# Nanobody design against a putative GNAT family acetyltransferase from Xylariaceae

Target sequence: MREVPSPRLEDTEADVDGVWPDPADRAFMAGLWEDYVKPRSQAVRESQGEGVYVLELLAVHPGYQRLGAGAALVTWGTMAADELQVKAVVEGTPAGRRVYEKCGLRVEIEEMPFDLLQGFTDRAKPKLAFMTREPVP

Starting nanobody (VHH): QVQLQESGGGLVQAGGSLRLSCAASGNTFSIFLMGWYRQAPGKEREFVAGIFVDATNYADSVKGRFTISRDNAKNTVYLQMNSLKPEDTAVYYCAAFVGRTGRDYWGQGTQVTVSS

Predicted structure:
């Protein structure tokens, strides 16, 4: 399908600033996203125009792990990265870490920092490792 | 190009419970963060609960009573609402936030009415 109706766009007229009356929520969301993408953005910069293969929303889901699909999806991603001859990268949860390691990803950052969120002491922050895999020739 | 559909709202007596569901469809692999917001008549929309990866956050007014959870196999987020009070009466909206652009998607809302 070339277009998807956006039934909420007109209704929200979503300017993030206009929908979020509490500035603290907006600041938290912005900081969360900015810190989350820092390691993958650095990997893209280090790739010098070649890019990286991001393993997004993979296979650490419990339902996929129960069916063995988690390792298969990660392997499909690393094979795609090998075909493109780029690094594969992932922000790995504790639950997904063992699957990623078994598929050849290694930890580069043990616990991703969320420094922009230091002022939000009453809000939970995710525990993520930044993990990467070099392509196989 | 995410569509969100809330369900599970209704009329409930104070002290009761409801479970809201929000099913996401479309290009859901790009959804970064999901949450629940509510709007009572004559008031501004307010944050209720959010979930990012394994981290959950709650508005002070609902802490200990509401629980957000996610079933990624079904692309569905839930809000379990216990010990409901008349002040929880509102239209509850599901929201999904996509990546770098900060683009957000909202459902049409589901009415929750808590009677005394």
């Amino acid at each position: 399908m070339r277009e998807v109706p956006s039934p909420r766009l007109e209704d929200t007229e979503a300017d993030v600033d206009g929908v979020w009356p509490d500035p603290a929520d907006r600041a938290f969301m912005a900081g969360l996203w900015e810190d989350y993408v820092k390691p993958r953005s650095q990997a893209v910069r280090e790739s010098q125009g070649e890019g990286v293969y991001v393993l997004e929303l993979l296979a650490v889901h419990p339902g996929y792990q129960r069916l063995g699909a988690g390792a298969a999806l990660v392997t499909w991603g690393t094979m795609a990265a090998d075909e493109l001859q780029v690094k594969a990268v992932v922000e790995g949860t504790p639950a997904g870490r063992r699957v990623y390691e078994k598929c050849g990803l290694r930890v580069e950052i043990e616990e991703m920092p969320f420094d922009l969120l230091q002022g939000f002491t009453d809000r939970a922050k995710p525990k993520l490792a930044f993990m990467t895999r070099e392509p196989v020739p | 190009q995410v569509q969100l559909q809330e369900s599970g709202g209704g009329l409930v007596q104070a002290g009761g419970s409801l479970r809201l569901s929000c099913a996401a469809s479309g290009n859901t692999f790009s959804i970064f963060l999901m949450g629940w917001y509510r709007q009572a008549p004559g008031k501004e929309r307010e944050f209720v609960a959010g979930i990012f990866v394994d981290a959950t956050n709650y508005a002070d007014s609902v802490k200990g009573r509401f629980t957000i959870s996610r079933d990624n196999a079904k692309n569905t987020v839930y809000l379990q609402m216990n010990s409901l009070k008349p002040e929880d009466t509102a239209v509850y909206y599901c929201a999904a936030f996509v990546g770098r652009t900060g683009r957000d998607y909202w459902g049409q809302g589901t009415q929750v009415t808590v009677s005394s």

The starting design sat against the target's W20, its helical residues M29, L32, W33 and Y36, and a loop running from R123 to P126. Residues are numbered sequentially along each chain, not by an antibody scheme. All structures and changes in binding reported here were predicted, not measured. Each mutant was compared with the parent sequence, meaning the best design up to that point.

## 1. L33V

The binder's L33, in CDR1, packed against the target's M29. With L33V, the modelled complex stayed about as stable as before. The pose shifted, but valine still reached M29, so the shorter side chain apparently did the same job. The parent sequence was kept.

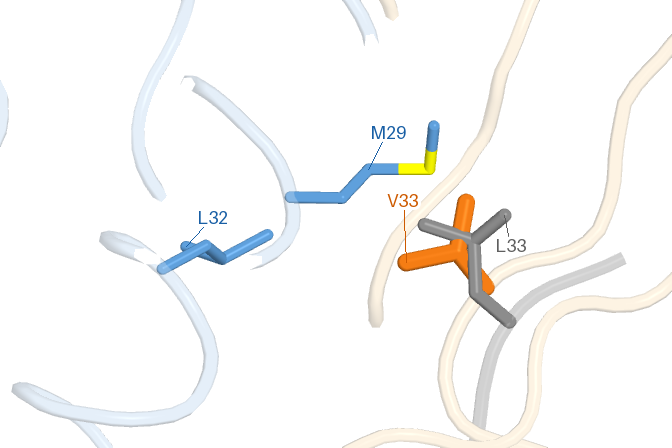
L33V near the target's M29 and L32, with the old side chain gray, the new one orange and target residues blue. The close-ups each come from a single predicted structure, whose polar contacts are dashed; the discussion ignores those that don't recur across predictions.

## 2. A95L

The binder's A95, at the base of CDR3, had no consistent contact with the target. A95L raised the predicted affinity and was carried forward. Leucine packed against the target's W20 and M29, probably filling hydrophobic space that alanine was too small to reach. The pose also shifted, giving the target's R26 a hydrogen bond from the binder's G102 backbone and a salt bridge with its D104.

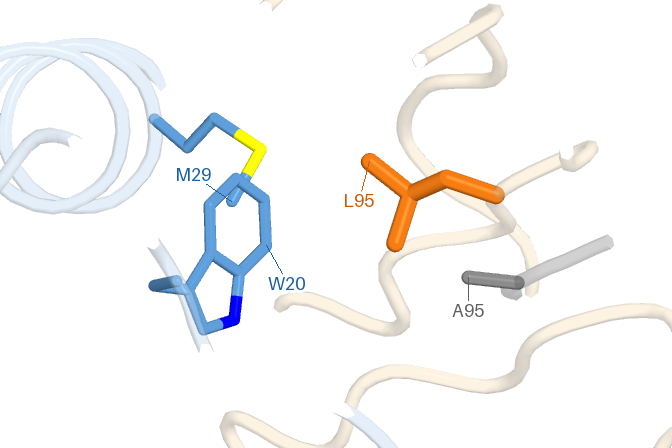
A95L beside the target's W20 and M29.

## 3. V53I

In CDR2, the binder's V53 rested on the target's P126. In the V53I mutant, predicted recognition of the target was about equal to that of the parent sequence. Isoleucine also reached the target's L128, but the added contact brought no clear benefit, and valine stayed.

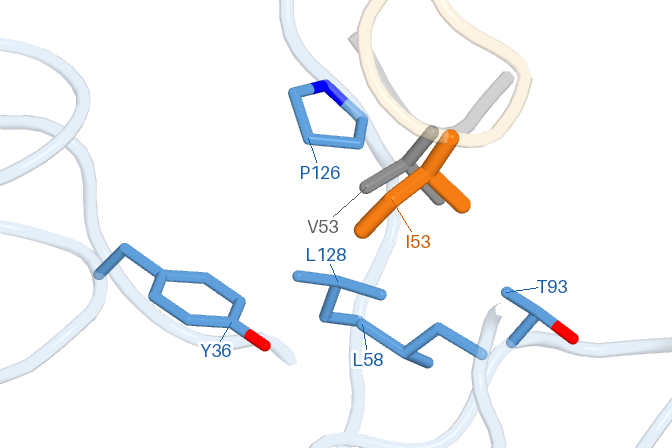
V53I with the target's Y36, T93, P126 and L128.

## 4. T56L

The binder's T56, in CDR2, only grazed the target's A124. Of the parent sequence and the T56L mutant, neither was clearly the better predicted binder. Leucine was equally peripheral, which may explain the indifference, although the binder's D54 gained a hydrogen bond to the backbone of the target's K127. The substitution was not kept.

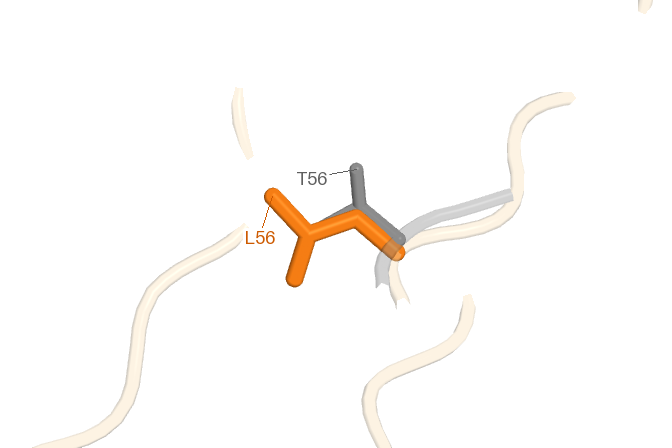
T56L, with no target residue close enough to be drawn.

## 5. G99V

The backbone of the binder's G99, in CDR3, hydrogen-bonded to the target's W33. Once valine replaced it, the nanobody was predicted to bind far more loosely, and the mutant was dropped.

Valine packed on W33, but the hydrogen bond disappeared and the pose moved. The binder's R100 left W33, and its G102 lost the bond to the target's R26. Separating binder R100 from the like-charged target R40 did not compensate. The loop may have needed glycine's small size or backbone freedom.

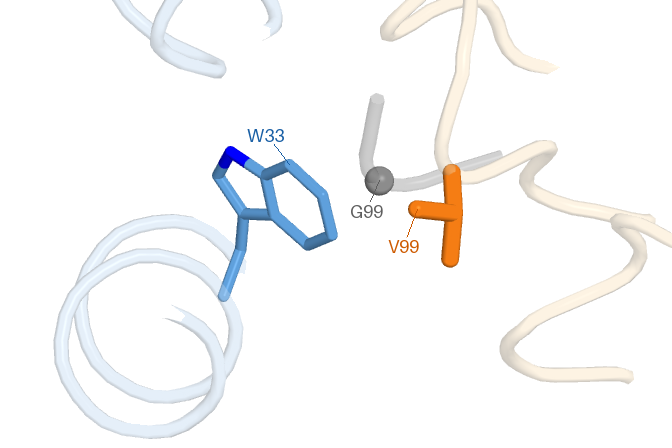
G99V next to the target's W33.

## 6. F52M

The binder's F52, in CDR2, packed against the target's L32, Y36 and P126. Owing to F52M, the modelled complex weakened, so phenylalanine stayed. Methionine kept L32 and P126 and reached the target's F28, but lost Y36. Elsewhere, binder D54 met target T93, while binder R100 lost target W33. A flexible chain was probably a poor replacement for a flat ring beside Y36.

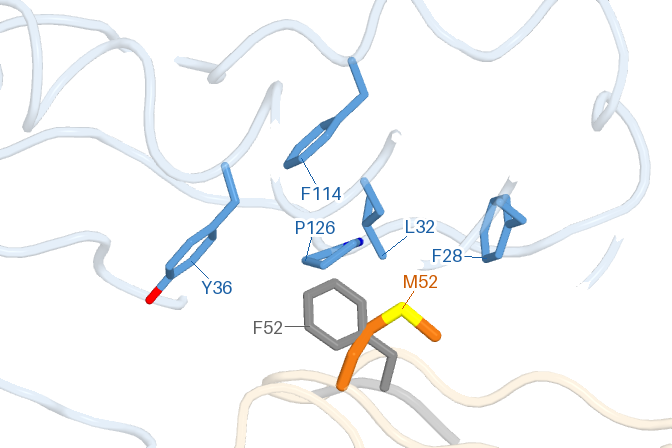
F52M among the target's F28, L32, Y36 and P126.

## 7. L33P

The binder's L33 still lay against the target's M29. Relative to the parent sequence, L33P raised the computed affinity, and it was carried forward alongside A95L.

Proline contacted the target's M29, L32 and W33. In the shifted pose, the binder's F52 and F97 also reached W33 and its D104 packed on target R26, while its F32 left the target's L32, W33 and Y36. Since valine had made little difference, shortening alone seemed an unlikely explanation. Proline's compact ring and constrained backbone may have reseated the loops on the helix.

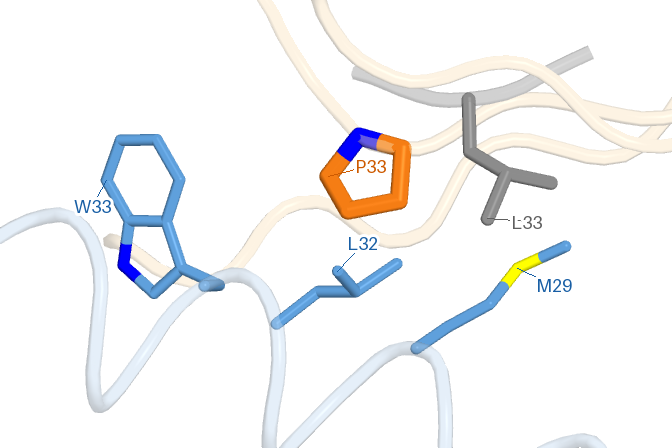
L33P facing the target's M29, L32 and W33.

## 8. F52Y

The binder's F52 now touched the target's L32, W33, Y36 and P126. In the F52Y mutant, predicted recognition was far poorer than in the parent sequence, which was retained. No reliable pose emerged, so new contacts could not be read. Tyrosine adds only a hydroxyl, which may have been too bulky or too polar for this hydrophobic pocket.

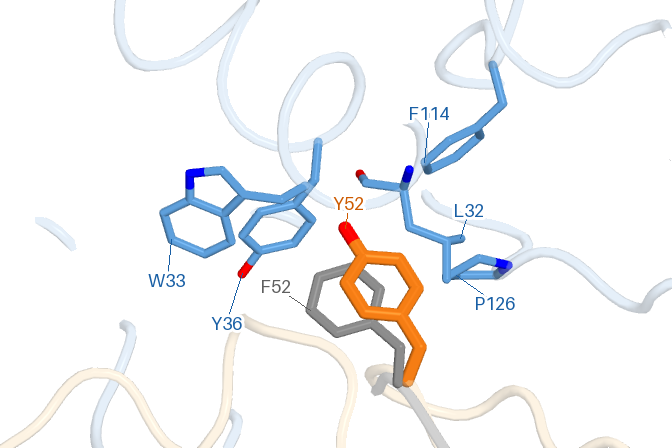
F52Y laid onto the earlier design's pose, with the target's L32, W33, Y36 and P126.

## 9. F97M

The binder's F97, in CDR3, packed on the target's M29, A30 and W33. Of the parent sequence and the F97M mutant, the better predicted binder was the parent, which was kept. Methionine held M29 and A30 and reached the target's W20 and R26, but gave up W33. The binder's F52 also lost W33 as the pose shifted, and the combined loss may have outweighed the gains.

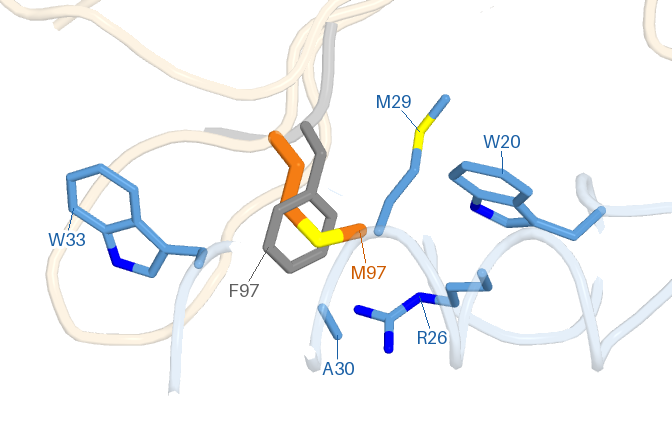
F97M with the target's W20, R26, M29, A30 and W33.

## 10. T56L with P33 present

The binder's T56 remained at the fringe of the target's A124. With T56L in place, the nanobody was predicted to bind about as before. Leucine again hardly met A124. The pose shifted, the bond from binder D54 to the target's K127 backbone reappeared, and binder F29 reached target L57. These additions gave no clear advantage, and threonine stayed.

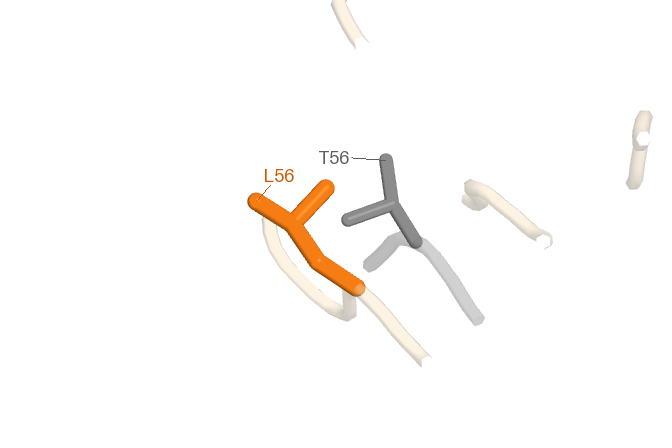
T56L in the P33 background, with no target residue near enough to be drawn.

## 11. F52A+D54N+F97M

The binder's F52 and F97 both packed on the target's helix around W33, while its D54, in CDR2, brushed the target's T93, P94, P126 and K127. Together, F52A+D54N+F97M greatly weakened the predicted complex and were discarded. No pose could be trusted. Removing both rings plausibly stripped away much of the hydrophobic packing, but the damage could not be assigned to one substitution.

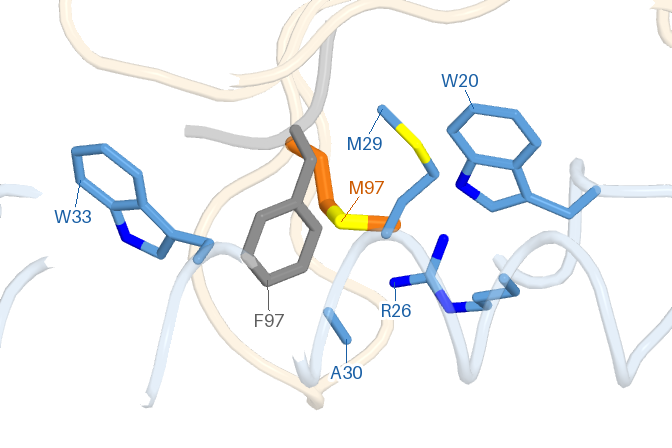
F97M in the combined mutant, with the target's W20, R26, M29, A30 and W33.

## 12. I31F+D54L+L95I

The binder's I31, in CDR1, lightly touched the target's W33, Y36 and E56. Its D54 skirted the target's loops, and its L95 packed on target W20 and M29. Relative to the parent sequence, I31F+D54L+L95I sharply lowered the predicted affinity and was not kept. With no dependable pose, the cause stayed open. Added bulk at 31, lost charge at 54 and altered branching at 95 were all candidates.

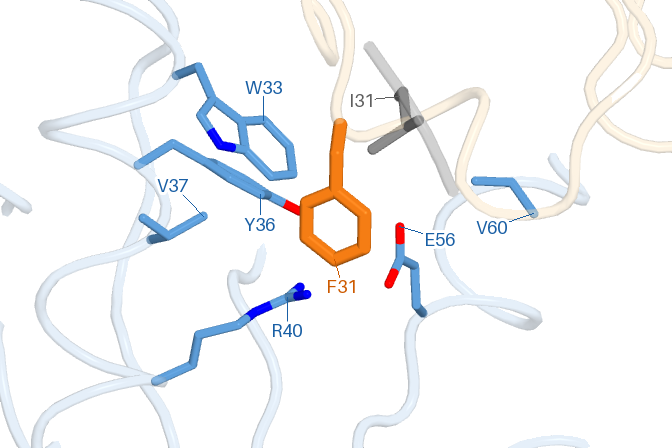
I31F laid onto the earlier design's pose, near the target's W33, Y36, R40 and E56.

## 13. I31L+D54S+A55Y

The binder's I31 and D54 made only light contacts, whereas its A55, in CDR2, lay against the target's A124, K125 and P126. In the I31L+D54S+A55Y mutant, predicted recognition was far poorer than in the parent sequence, which stood. The pose was again unresolved. Tyrosine may have crowded the target's loop. However, this and the previous two mutants all replaced D54, so that residue may have mattered more than its contacts suggested.

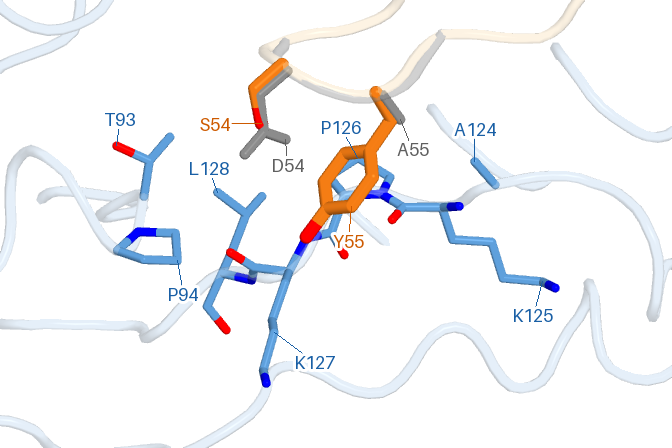
A55Y and D54S laid onto the earlier design's pose, near the target's T93, P94 and A124 to L128.

## 14. F52L

The binder's F52 bridged the target's L32, W33, Y36 and P126. Of the parent sequence and the F52L mutant, the parent was by far the better predicted binder and was retained.

Leucine kept L32 and P126 but lost both aromatic partners. In the altered pose, a hydrogen bond from binder S30 to target E56 and packing of binder F97 on target R26 did not make up for this. Taken with methionine and tyrosine, the result suggested that the pocket favored a ring that was both flat and nonpolar.

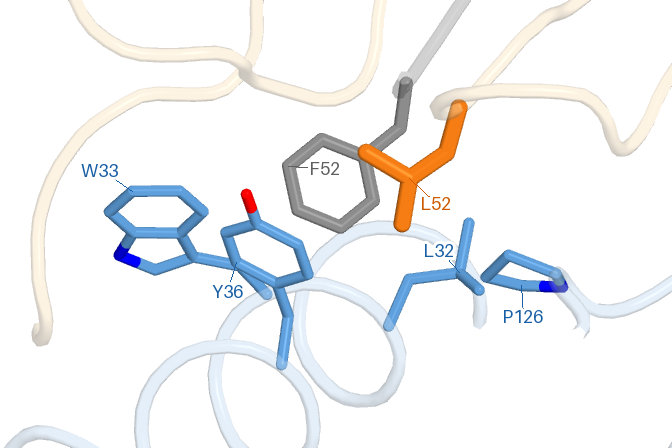
F52L among the target's L32, W33, Y36 and P126.

## 15. F97L

The binder's F97 lay across the target's M29, A30 and W33. Once leucine replaced it, the nanobody was expected to bind about as tightly as before, and the parent sequence stayed. Like methionine, leucine traded W33 for the target's W20 in a shifted pose. Here, though, the binder's F52 kept W33 and its G99 backbone regained a hydrogen bond to it, which may explain why leucine was tolerated.

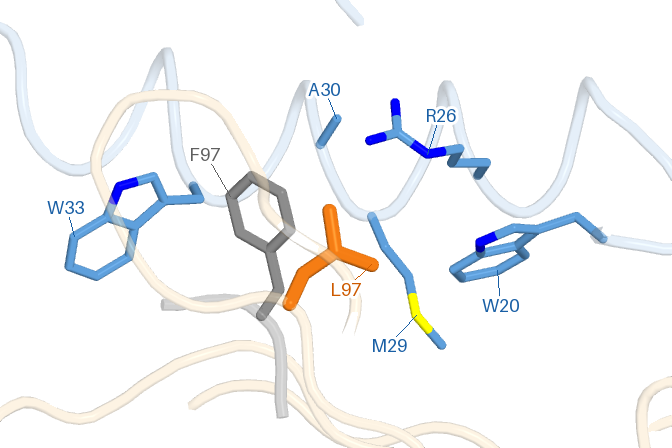
F97L with the target's W20, R26, M29, A30 and W33.

## 16. I31V

The binder's I31 made glancing contact with the target's W33, Y36 and E56. With I31V, the modelled complex stayed about as stable as before. The pose moved, and the binder's V31 and V53 both packed on the target's L57. One set of peripheral contacts seemed to replace another, and the substitution was not kept.

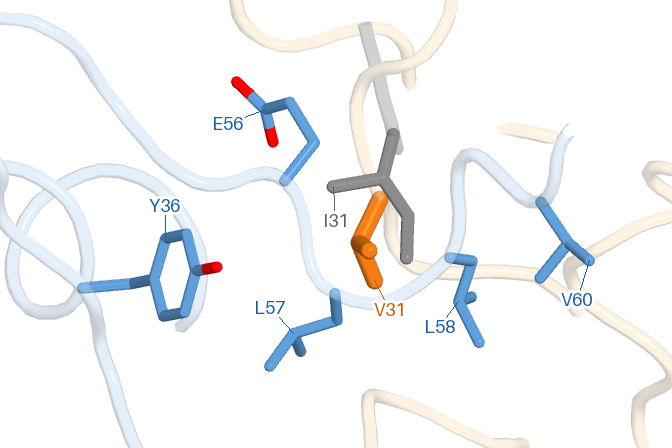
I31V near the target's Y36, E56, L57 and V60.

## 17. R100E+G102N+R103T

In CDR3, the binder's R100 sat close to the target's like-charged R40, its G102 backbone hydrogen-bonded to target R26, and its R103 had no lasting contact. Relative to the parent sequence, R100E+G102N+R103T raised the predicted affinity and was adopted.

The binder's E100 packed on target W33. Its N102 kept the backbone bond to R26 and added a side-chain hydrogen bond, while T103 just grazed R26. The pose shifted, moving binder F97 from W33 toward R26. Less positive charge near the target's arginines and the extra hydrogen bond could both have helped, but no substitution was tested alone.

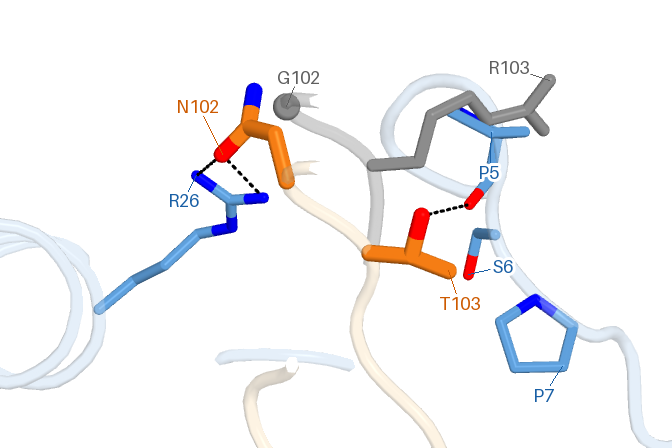
G102N and R103T near the target's P5, S6, P7 and R26.

## Final design

The best design carried L33P+A95L+R100E+G102N+R103T. It was predicted to bind far better than the starting nanobody, with a confidently modelled interface.

Final sequence: QVQLQESGGGLVQAGGSLRLSCAASGNTFSIFPMGWYRQAPGKEREFVAGIFVDATNYADSVKGRFTISRDNAKNTVYLQMNSLKPEDTAVYYCLAFVGETNTDYWGQGTQVTVSS

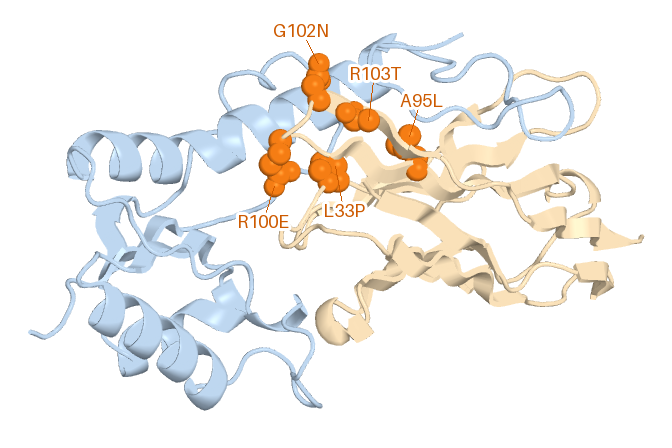
The final complex, with the target pale blue, the binder pale orange and side chains that differ from the start as orange spheres.

## What the target wants from a binder

The predictions favored a hydrophobic core against the target's W20 and its helix from M29 to Y36. On the binder, this meant phenylalanine at 52, proline at 33, leucine at 95, and phenylalanine or leucine at 97.

Around that core, they favored polar partners for the target's R26, supplied by the binder's N102 and D104, and a less positive CDR3, although E100, N102 and T103 were supported only as a set. In the final model, the binder's A55 and N57 held the target's R123 to P126 loop, and its framework Y37 and W106 packed on target W20.

The predictions argued against methionine, leucine or tyrosine at binder position 52, methionine at 97 and valine in place of G99. Changing D54 or enlarging A55 remained suspect but was never tested alone. Conservative substitutions at 31 and 53, and leucine at 56, added contacts without a clear predicted gain.